# Side-chain changes in a minibinder against 5-formyltetrahydrofolate cyclo-ligase

The target is 5-formyltetrahydrofolate cyclo-ligase from Actinomycetota, an enzyme of folate metabolism. The sequence used here may cover just one domain, and the binder is a 72-residue minibinder.

Target sequence: MRAELLAVRRSRTDRAAADAAVRAALALLAADLGTVAGYVPLPNEPGGALLPGLLASACRRLLLPVVRPDRDLDWAVYDGTLAPAGYGLSEPPGPRLGPAAITEAELVVVPAVAVDRSGVRLGRGGGSYDRALARVGPGTLLVAVLYPGELVDRLPAEHHDVRVHAVVTPDGLTRL

Starting binder: KASLAKALKIAMKPVAKESGKDLSNDDFLKLAKNPKPTKEELEKFGKKHGKGISPKDFADIAFFRLERLLSR

Predicted starting complex, target first:
């Protein structure tokens, strides 16, 4: 399933319009929140390269992830710049706040390859977000970002999986 | 609630700037007086002011934020 969904992403021809629609919806969702935890989209991920800048302009403080050697996520405040992080990734260059900084977020914008109707998320397979999301309390809003066709009926779920509360696609927000 | 109206004002700043339009104070005052706006009211607001996002998407997101804020 993961490899097939990623192959469909690589073949998309309408990415610019889809990314713009996702960015607009996410900016409205993030507006005037104190702290938002976002992500830095890879070229074929929803929202595209403009997503961090738009989220940072909408909320008061945007945290972006830094992947640690142990695959856990550290966090830094987005200051308008990104630095290379290896393997084609980009990361915020500023001071690391520690993995627990995600708990300060009112909204976490979560990358996913697919999400099911119960909020189970399929990631790229590194496990970083599973560990990070396990730290957040019940008051933090978890929203995954997808392209069309990536909200599926059912995914295999593990006992400890953190479920997202909604998805945003170019077609809008779907509550789960 | 007042937090929903404030959030809508902040979210509309980029859209208002692009359009060159001042958002109507009367429209914001009307929305701010209603602590429980309907999706239809939010759609009408989004149609008038939510450039760059469909009225349905605007209303869905605004309503979702309102519900999550009130449930806390």
């Amino acid at each position: 399933m993961r490899a097939e969904l990623l192959a469909v992403r690589r073949s998309r021809t309408d990415r610019a319009a889809a990314d713009a629609a996702v960015r607009a919806a996410l900016a409205l969702l993030a507006a005037d929140l104190g702290t938002v935890a976002g992500y830095v989209p890879l070229p074929n991920e929803p929202g595209g390269a403009l997503l961090p800048g738009l989220l940072a302009s909408a909320c008061r403080r945007l945290l972006l992830p830094v992947v640690r050697p142990d695959r856990d996520l550290d966090w830094a405040v987005y200051d308008g710049t990104l630095a290379p992080a290896g393997y084609g990734l980009s990361e915020p260059p500023g001071p690391r706040l520690g993995p627990a900084a995600i708990t300060e977020a009112e909204l976490v914008v979560v990358p996913a390859v697919a999400v099911d109707r119960s909020g189970v998320r399929l990631g790229r397979g590194g496990g970083s977000y599973d560990r990070a999301l396990a730290r957040v309390g019940p008051g933090t809003l978890l929203v995954a970002v997808l392209y069309p066709g990536e909200l599926v009926d059912r995914l295999p779920a593990e006992h400890h999986d953190v479920r997202v509360h909604a998805v945003v696609t170019p077609d809008g927000l779907t509550r789960l | 609630k007042a937090s929903l109206a404030k959030a809508l004002k902040i979210a509309m700043k980029p859209v208002a700037k692009e359009s060159g339009k001042d958002l109507s104070n009367d429209d914001f005052l009307k929305l701010a007086k209603n602590p429980k706006p309907t999706k239809e009211e939010l759609e009408k607001f989004g149609k008038k002011h939510g450039k760059g996002i469909s009225p349905k998407d605007f209303a869905d997101i605004a309503f979702f934020r309102l519900e999550r804020l009130l449930s806390r």

The site on the target includes a helical stretch from A21 to A30, rich in alanine and leucine, and a helical surface bearing L50, L54, S57 and A58. Strand residues L141, L173 and R175 and several neighbouring loops complete it.

All structures here, and all gains, losses and ties, are computed estimates, not measurements. Each variant is made from the running best, which at first is the starting binder.

## 1. K51->F

Binder K51 sits in a loop. The starting binder cannot be placed reliably on the target, so the lysine has no assignable contacts. With K51->F, predicted standing against the running best is far higher.

The complex now takes a defined arrangement, in which F51 only grazes target A24. So light a contact does not explain so large a gain. Possibly an aromatic ring suits the nonpolar target helix better than a charge that needs to stay hydrated. K51->F is carried forward.

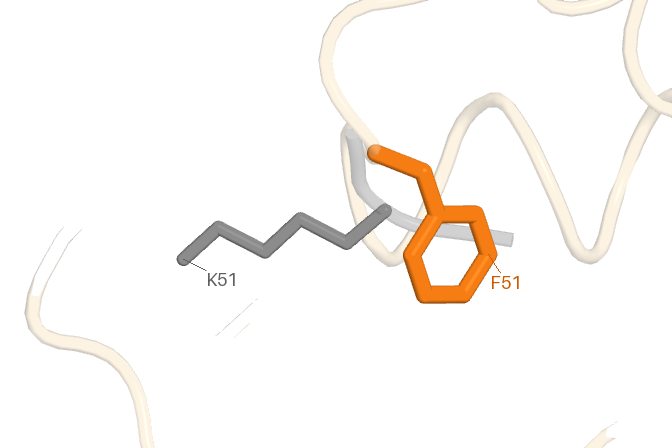
Binder change K51->F, with the old side chain in gray and the new one in orange; target residues, blue in the close-ups, are too distant to be drawn here. Only one of the repeated predictions is pictured each time, with dashes for its possible hydrogen bonds; only those that persist from model to model count as bonds in the text.

## 2. E18->F

Binder E18, in helix 1, forms a salt bridge with target R23 and rests against target L54. Once it becomes phenylalanine, binding is expected to fall sharply relative to the running best.

The variant has no dependable placement on the target. A likely cause is the loss of the charge that pairs with R23, although the bulk of the ring may also contribute. E18 stays.

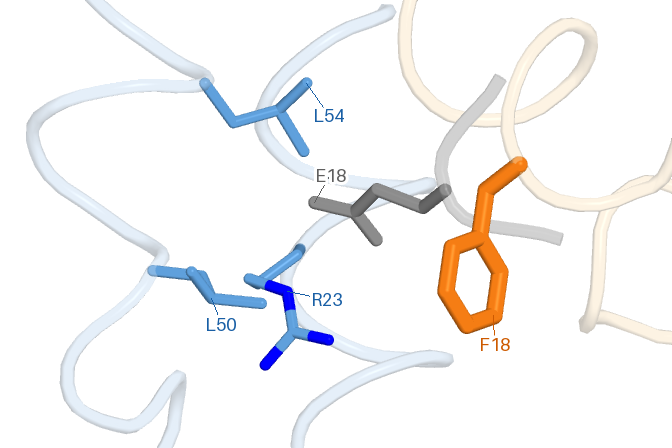
Binder change E18->F, with target R23, L50 and L54.

## 3. P14->W

Binder P14, about one turn earlier in helix 1, lies against target L54 and S57. The modelled interaction between the target and the P14->W variant suffers badly.

Again the binder's position is too uncertain to read contacts from. Tryptophan is much larger than proline, and a reasonable inference is that it cannot fit where the binder and target helices meet. The change is dropped.

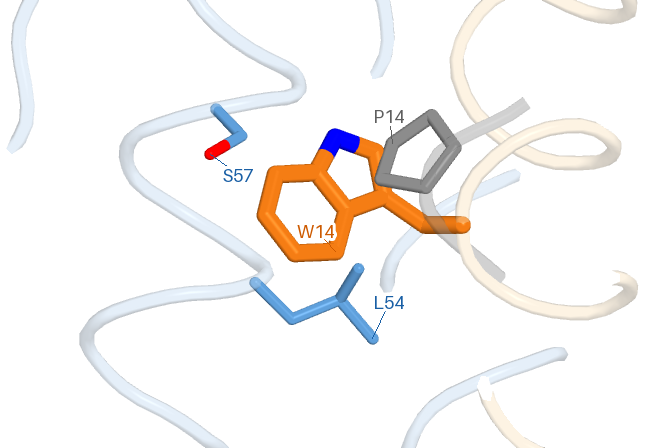
Binder change P14->W, with target L54 and S57.

## 4. I53->L and D57->A

Binder loop residue I53 contacts target A21, and binder D57, in helix 4, contacts target G172. The binder carrying both I53->L and D57->A outperforms the running best in predicted binding.

L53 reaches along the target helix to A21, A24 and A25, while A57 only brushes target D171 and G172. In binder helix 1, I10 takes over from A7 against target A31. Leucine branches farther from the backbone than isoleucine and may cover the alanine patch better. Removing an aspartate near target D171 may also ease repulsion. Neither change is tested alone, so the gain belongs to the pair, and both are carried forward.

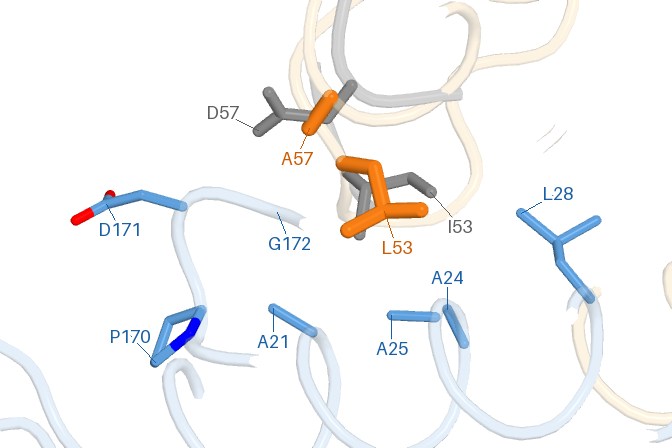
Binder changes I53->L and D57->A, with target A21, A24, A25, L28, P170, D171 and G172.

## 5. P14->A

In the running best, binder P14 still lies against target L54 and S57. For the substitution P14->A, the predicted standing is ahead of the running best.

A14 keeps only the contact with S57. Elsewhere, binder A7 regains target A31, binder F51 settles against target A24, and binder E18 shifts from target L54 to L50. Alanine favors a helix and restores the backbone NH that proline lacks, without adding tryptophan's bulk, so helix 1 may seat more comfortably. P14->A is carried forward.

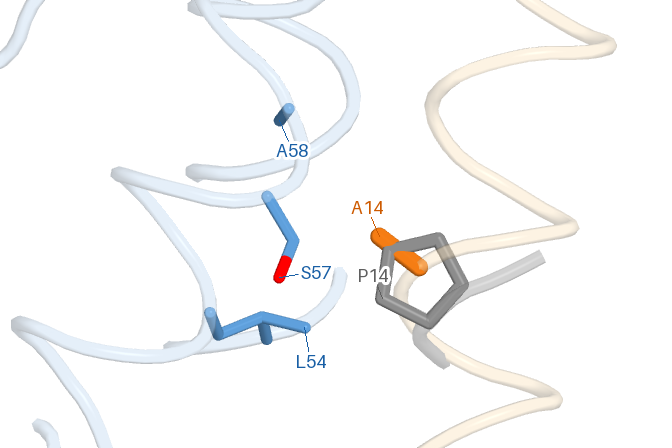
Binder change P14->A, with target L54, S57 and A58.

## 6. A14->F

Binder A14 now presents a methyl group to target S57. With phenylalanine in its place, binding is expected to drop far below that of the running best.

F14 still meets S57, and binder L8 gains target L28. However, binder V15, E18 and F51 lose target L54, L50 and A24, respectively. The ring probably wedges the surfaces apart. Together with the tryptophan result, this suggests that position 14 has room only for a small residue. A14 stays.

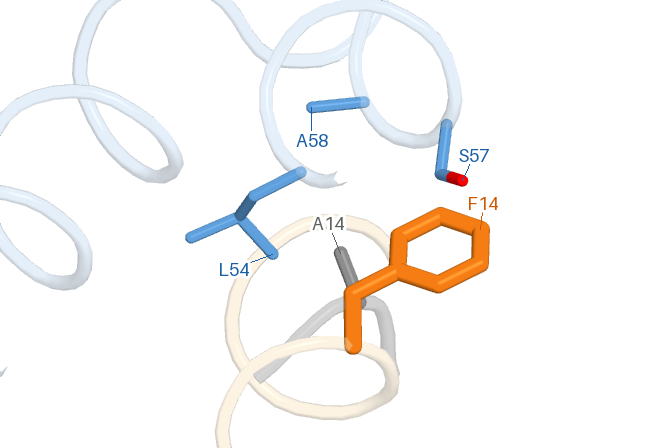
Binder change A14->F, with target L54, S57 and A58.

## 7. A11->L

Binder A11, on the same face of helix 1, sits against target A27 and L28. The predicted interaction suffers heavily in the A11->L variant.

L11 touches the same target residues, and binder R65 gains packing against target A31. But binder V15 loses target A24, and binder F51 loses both A24 and L28. Alanine seems to fill the available space already, so the extra carbons would push neighbouring side chains off the target. The change is not kept.

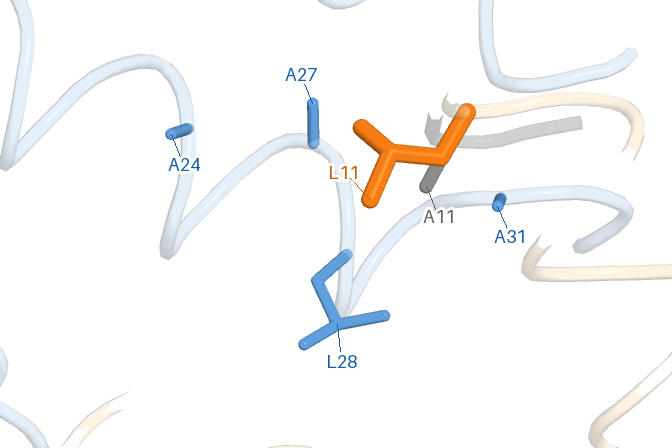
Binder change A11->L, with target A24, A27, L28 and A31.

## 8. F64->K

Binder F64, in helix 4, lies across target L29, L141, L173 and R175. The binder carrying F64->K falls far short of the running best in computed binding.

K64 still reaches L141 and L173, but it leaves L29 and brings a positive charge close to R175. Binder R65 loses its hydrogen bond to the target L29 backbone, and binder E18 loses target L50. Binder R68 gains a hydrogen bond to the target G139 backbone. The likely costs are repulsion from R175 and poorer coverage of the leucine cluster. F64 stays.

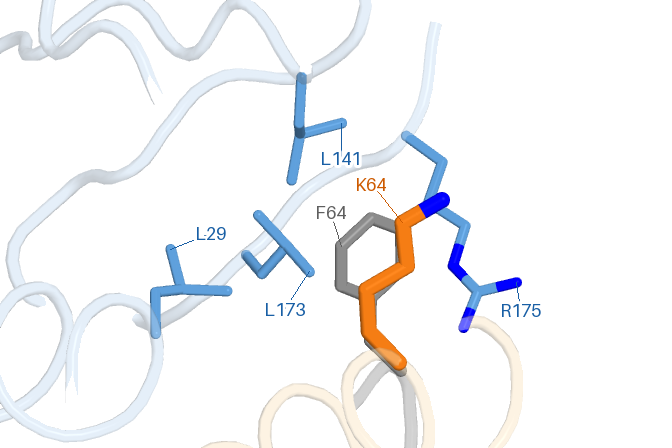
Binder change F64->K, with target L29, L141, L173 and R175.

## 9. A11->G

This change removes the methyl group that binder A11 sets against target A27 and L28. The predicted standing of A11->G is about level with the running best.

G11 makes only faint contact with target A27, L28 and A31. Binder E18 loses target L50, and binder F51 loses target A24, at little apparent cost. Set beside the leucine result, this suggests that leaving room at position 11 matters more than the packing it supplies. The running best keeps A11.

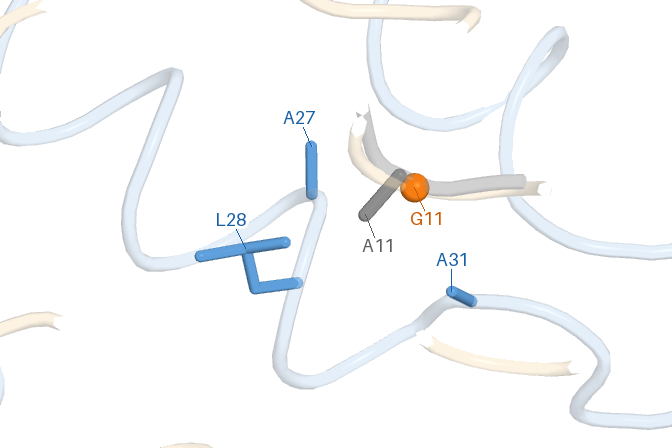
Binder change A11->G, with target A27, L28 and A31.

## 10. L53->D

Binder loop residue L53 covers target A21, A24 and A25. Once aspartate replaces it, binding is expected to decrease greatly relative to the running best.

D53 finds no lasting partner on the target. Binder A11 loses target A27, binder R68 loses target L141, and binder R65 loses its hydrogen bond to the target L29 backbone, although binder L8 gains target L28. Alanine methyl groups cannot compensate a carboxylate for shedding water, so the loop probably pulls away and shifts the rest of the binder. L53 stays.

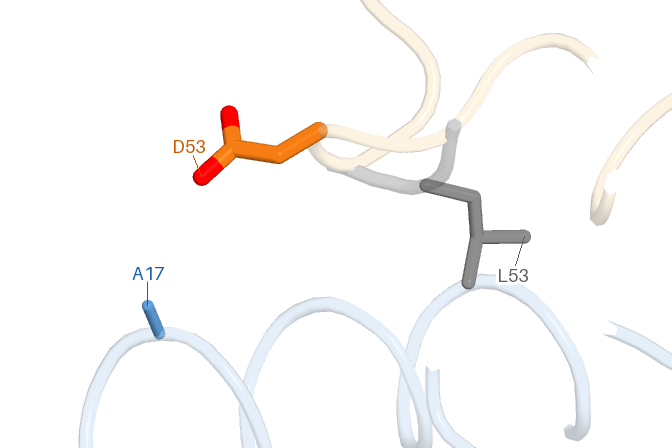
Binder change L53->D, with the old binder laid onto the new pose and target A17 drawn.

## 11. E18->Y

In the running best, binder E18 pairs with target R23 and leans on target L50. The modelled interaction between the target and the E18->Y variant suffers.

Y18 lies against target L50 and L54, and binder A14 gains target A58, but the salt bridge is gone. The added packing apparently does not repay that loss, which also fits the phenylalanine result. The decline is milder here, but the two variants come from different running bests, so the tyrosine hydroxyl cannot be credited. E18 stays.

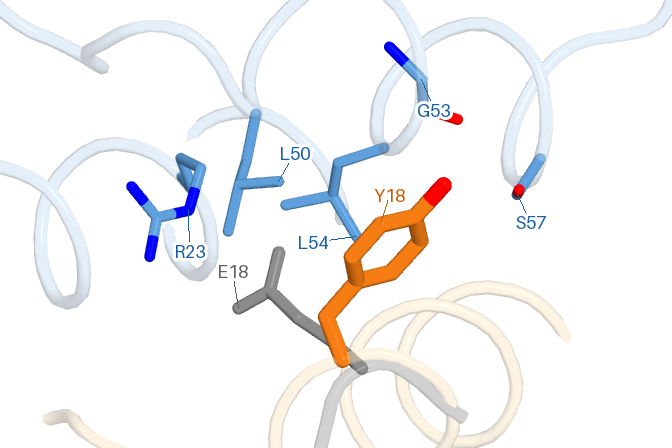
Binder change E18->Y, with target R23, L50, G53, L54 and S57.

## 12. A11->V

Binder A11, against target A27 and L28, is now exchanged for valine. The binder carrying A11->V is predicted to underperform the running best by a wide margin.

V11 keeps those contacts, but binder V15 loses target A24 and L54, and binder F51 loses target A24. As with leucine, the disruption appears at other residues. Valine is also less suited to a helix, but crowding is the simpler explanation, since glycine is a poor helix former too and is tolerated. A11 stays.

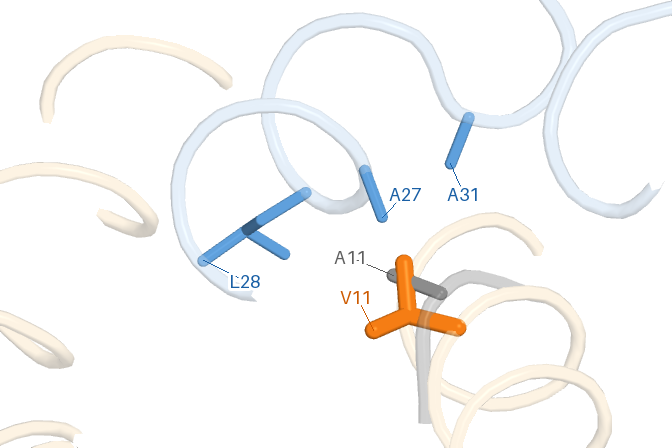
Binder change A11->V, with target A27, L28 and A31.

## 13. L53->E

Glutamate replaces binder L53, which spans target A21, A24 and A25. For L53->E, the computed standing is far behind the running best.

E53 holds no consistent contact with the target. As with aspartate, binder A11 loses target A27, binder R65 loses its hydrogen bond to the target L29 backbone, and binder L8 gains target L28. The extra methylene does not help, which points to charge rather than reach as the problem. L53 stays.

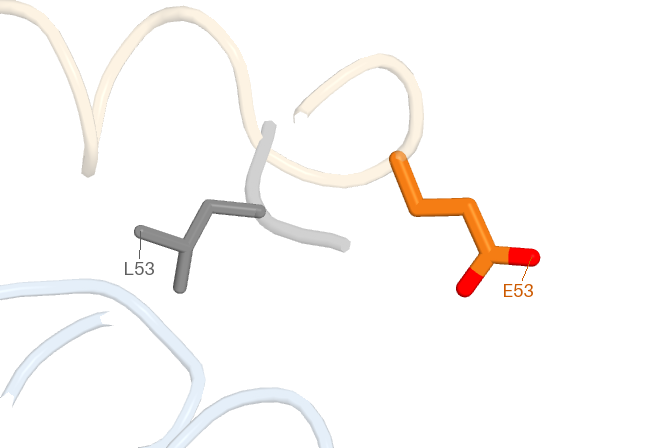
Binder change L53->E, with the old binder laid onto the new pose and no target residue near enough to draw.

## 14. F64->L

The ring of binder F64 contacts target L29, L141, L173 and R175. With leucine there, binding is expected to stay roughly level with the running best.

L64 retains L173 and R175 but gives up L29 and L141. Binder L8 gains target L28, binder R68 forms a hydrogen bond to the target G139 backbone, and binder A11 loses target A27. Compared with lysine, this suggests that the position needs a nonpolar side chain, though not necessarily an aromatic one. The running best keeps F64.

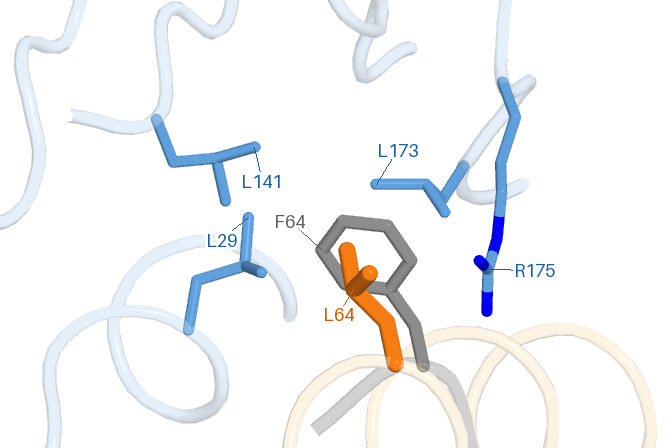
Binder change F64->L, with target L29, L141, L173 and R175.

## 15. D60->I

Binder D60, in helix 4, makes only glancing contact with target L173. The predicted interaction with the target suffers severely in the D60->I variant.

No trustworthy bound arrangement emerges, and the aspartate's slight contact does not explain why. It may support the binder's own structure, but that is conjecture. D60 stays.

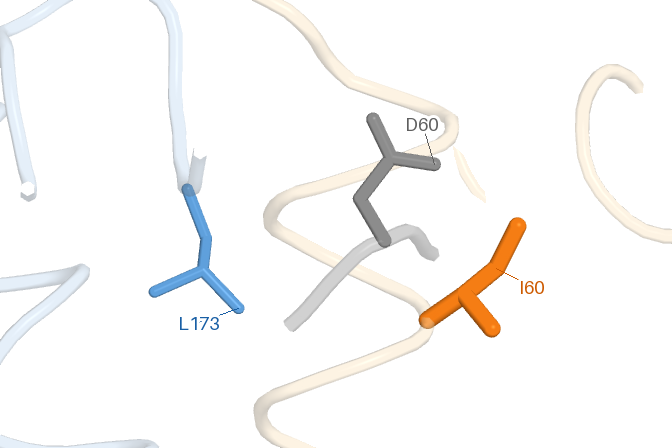
Binder change D60->I, with the variant laid onto the earlier design's pose and target L173 drawn.

## The best design and what the target favors

The best design overall is variant 5, which carries P14->A, K51->F, I53->L and D57->A. It is predicted to bind far better than the starting binder, and its interface is modelled with confidence.

Final binder: KASLAKALKIAMKAVAKESGKDLSNDDFLKLAKNPKPTKEELEKFGKKHGFGLSPKAFADIAFFRLERLLSR

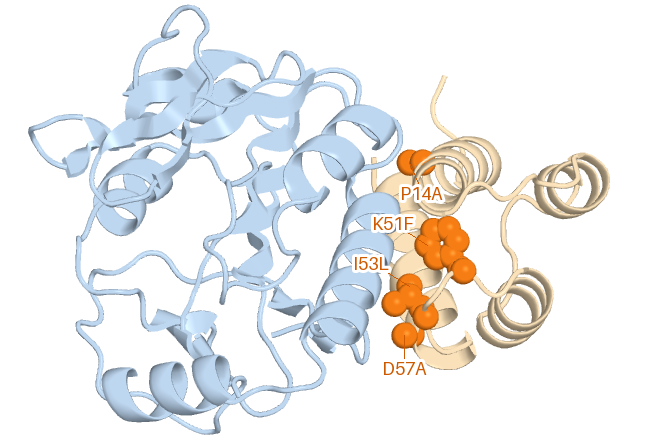
The whole final complex, with the target in pale blue, the binder in pale orange and the side chains that differ from the start as orange spheres.

Along binder helix 1, the predictions favor small residues where the helix approaches the target. Position 11, against target A27 and L28, accepts alanine or glycine but not valine or leucine. Position 14, against target S57, does best with alanine among the residues tried. Position 18 favors glutamate, which pairs with target R23, over an aromatic ring.

In the binder loop and helix 4, the predictions favor larger nonpolar side chains at particular positions. These are phenylalanine at 51 against target A24 and L28, leucine at 53 over the target's alanine patch, and phenylalanine or leucine at 64 beside target L173 and R175.

Other modelled contacts involve positions that are never varied, so their importance is untested. Binder A7, I10, V15, F58, I61 and R68 add packing, and binder R65 forms hydrogen bonds to the target backbone at L28, L29 and A31. Binder K6, E67 and R72 form salt bridges with target D32, R175 and E106, respectively.

The predictions argue against bulk at binder positions 11 and 14, an aromatic ring at 18, an acidic residue at 53, isoleucine at 60 and lysine at 51 or 64. Overall, they favor covering this target's nonpolar patches with side chains sized to the available space, while keeping the charge pair with target R23.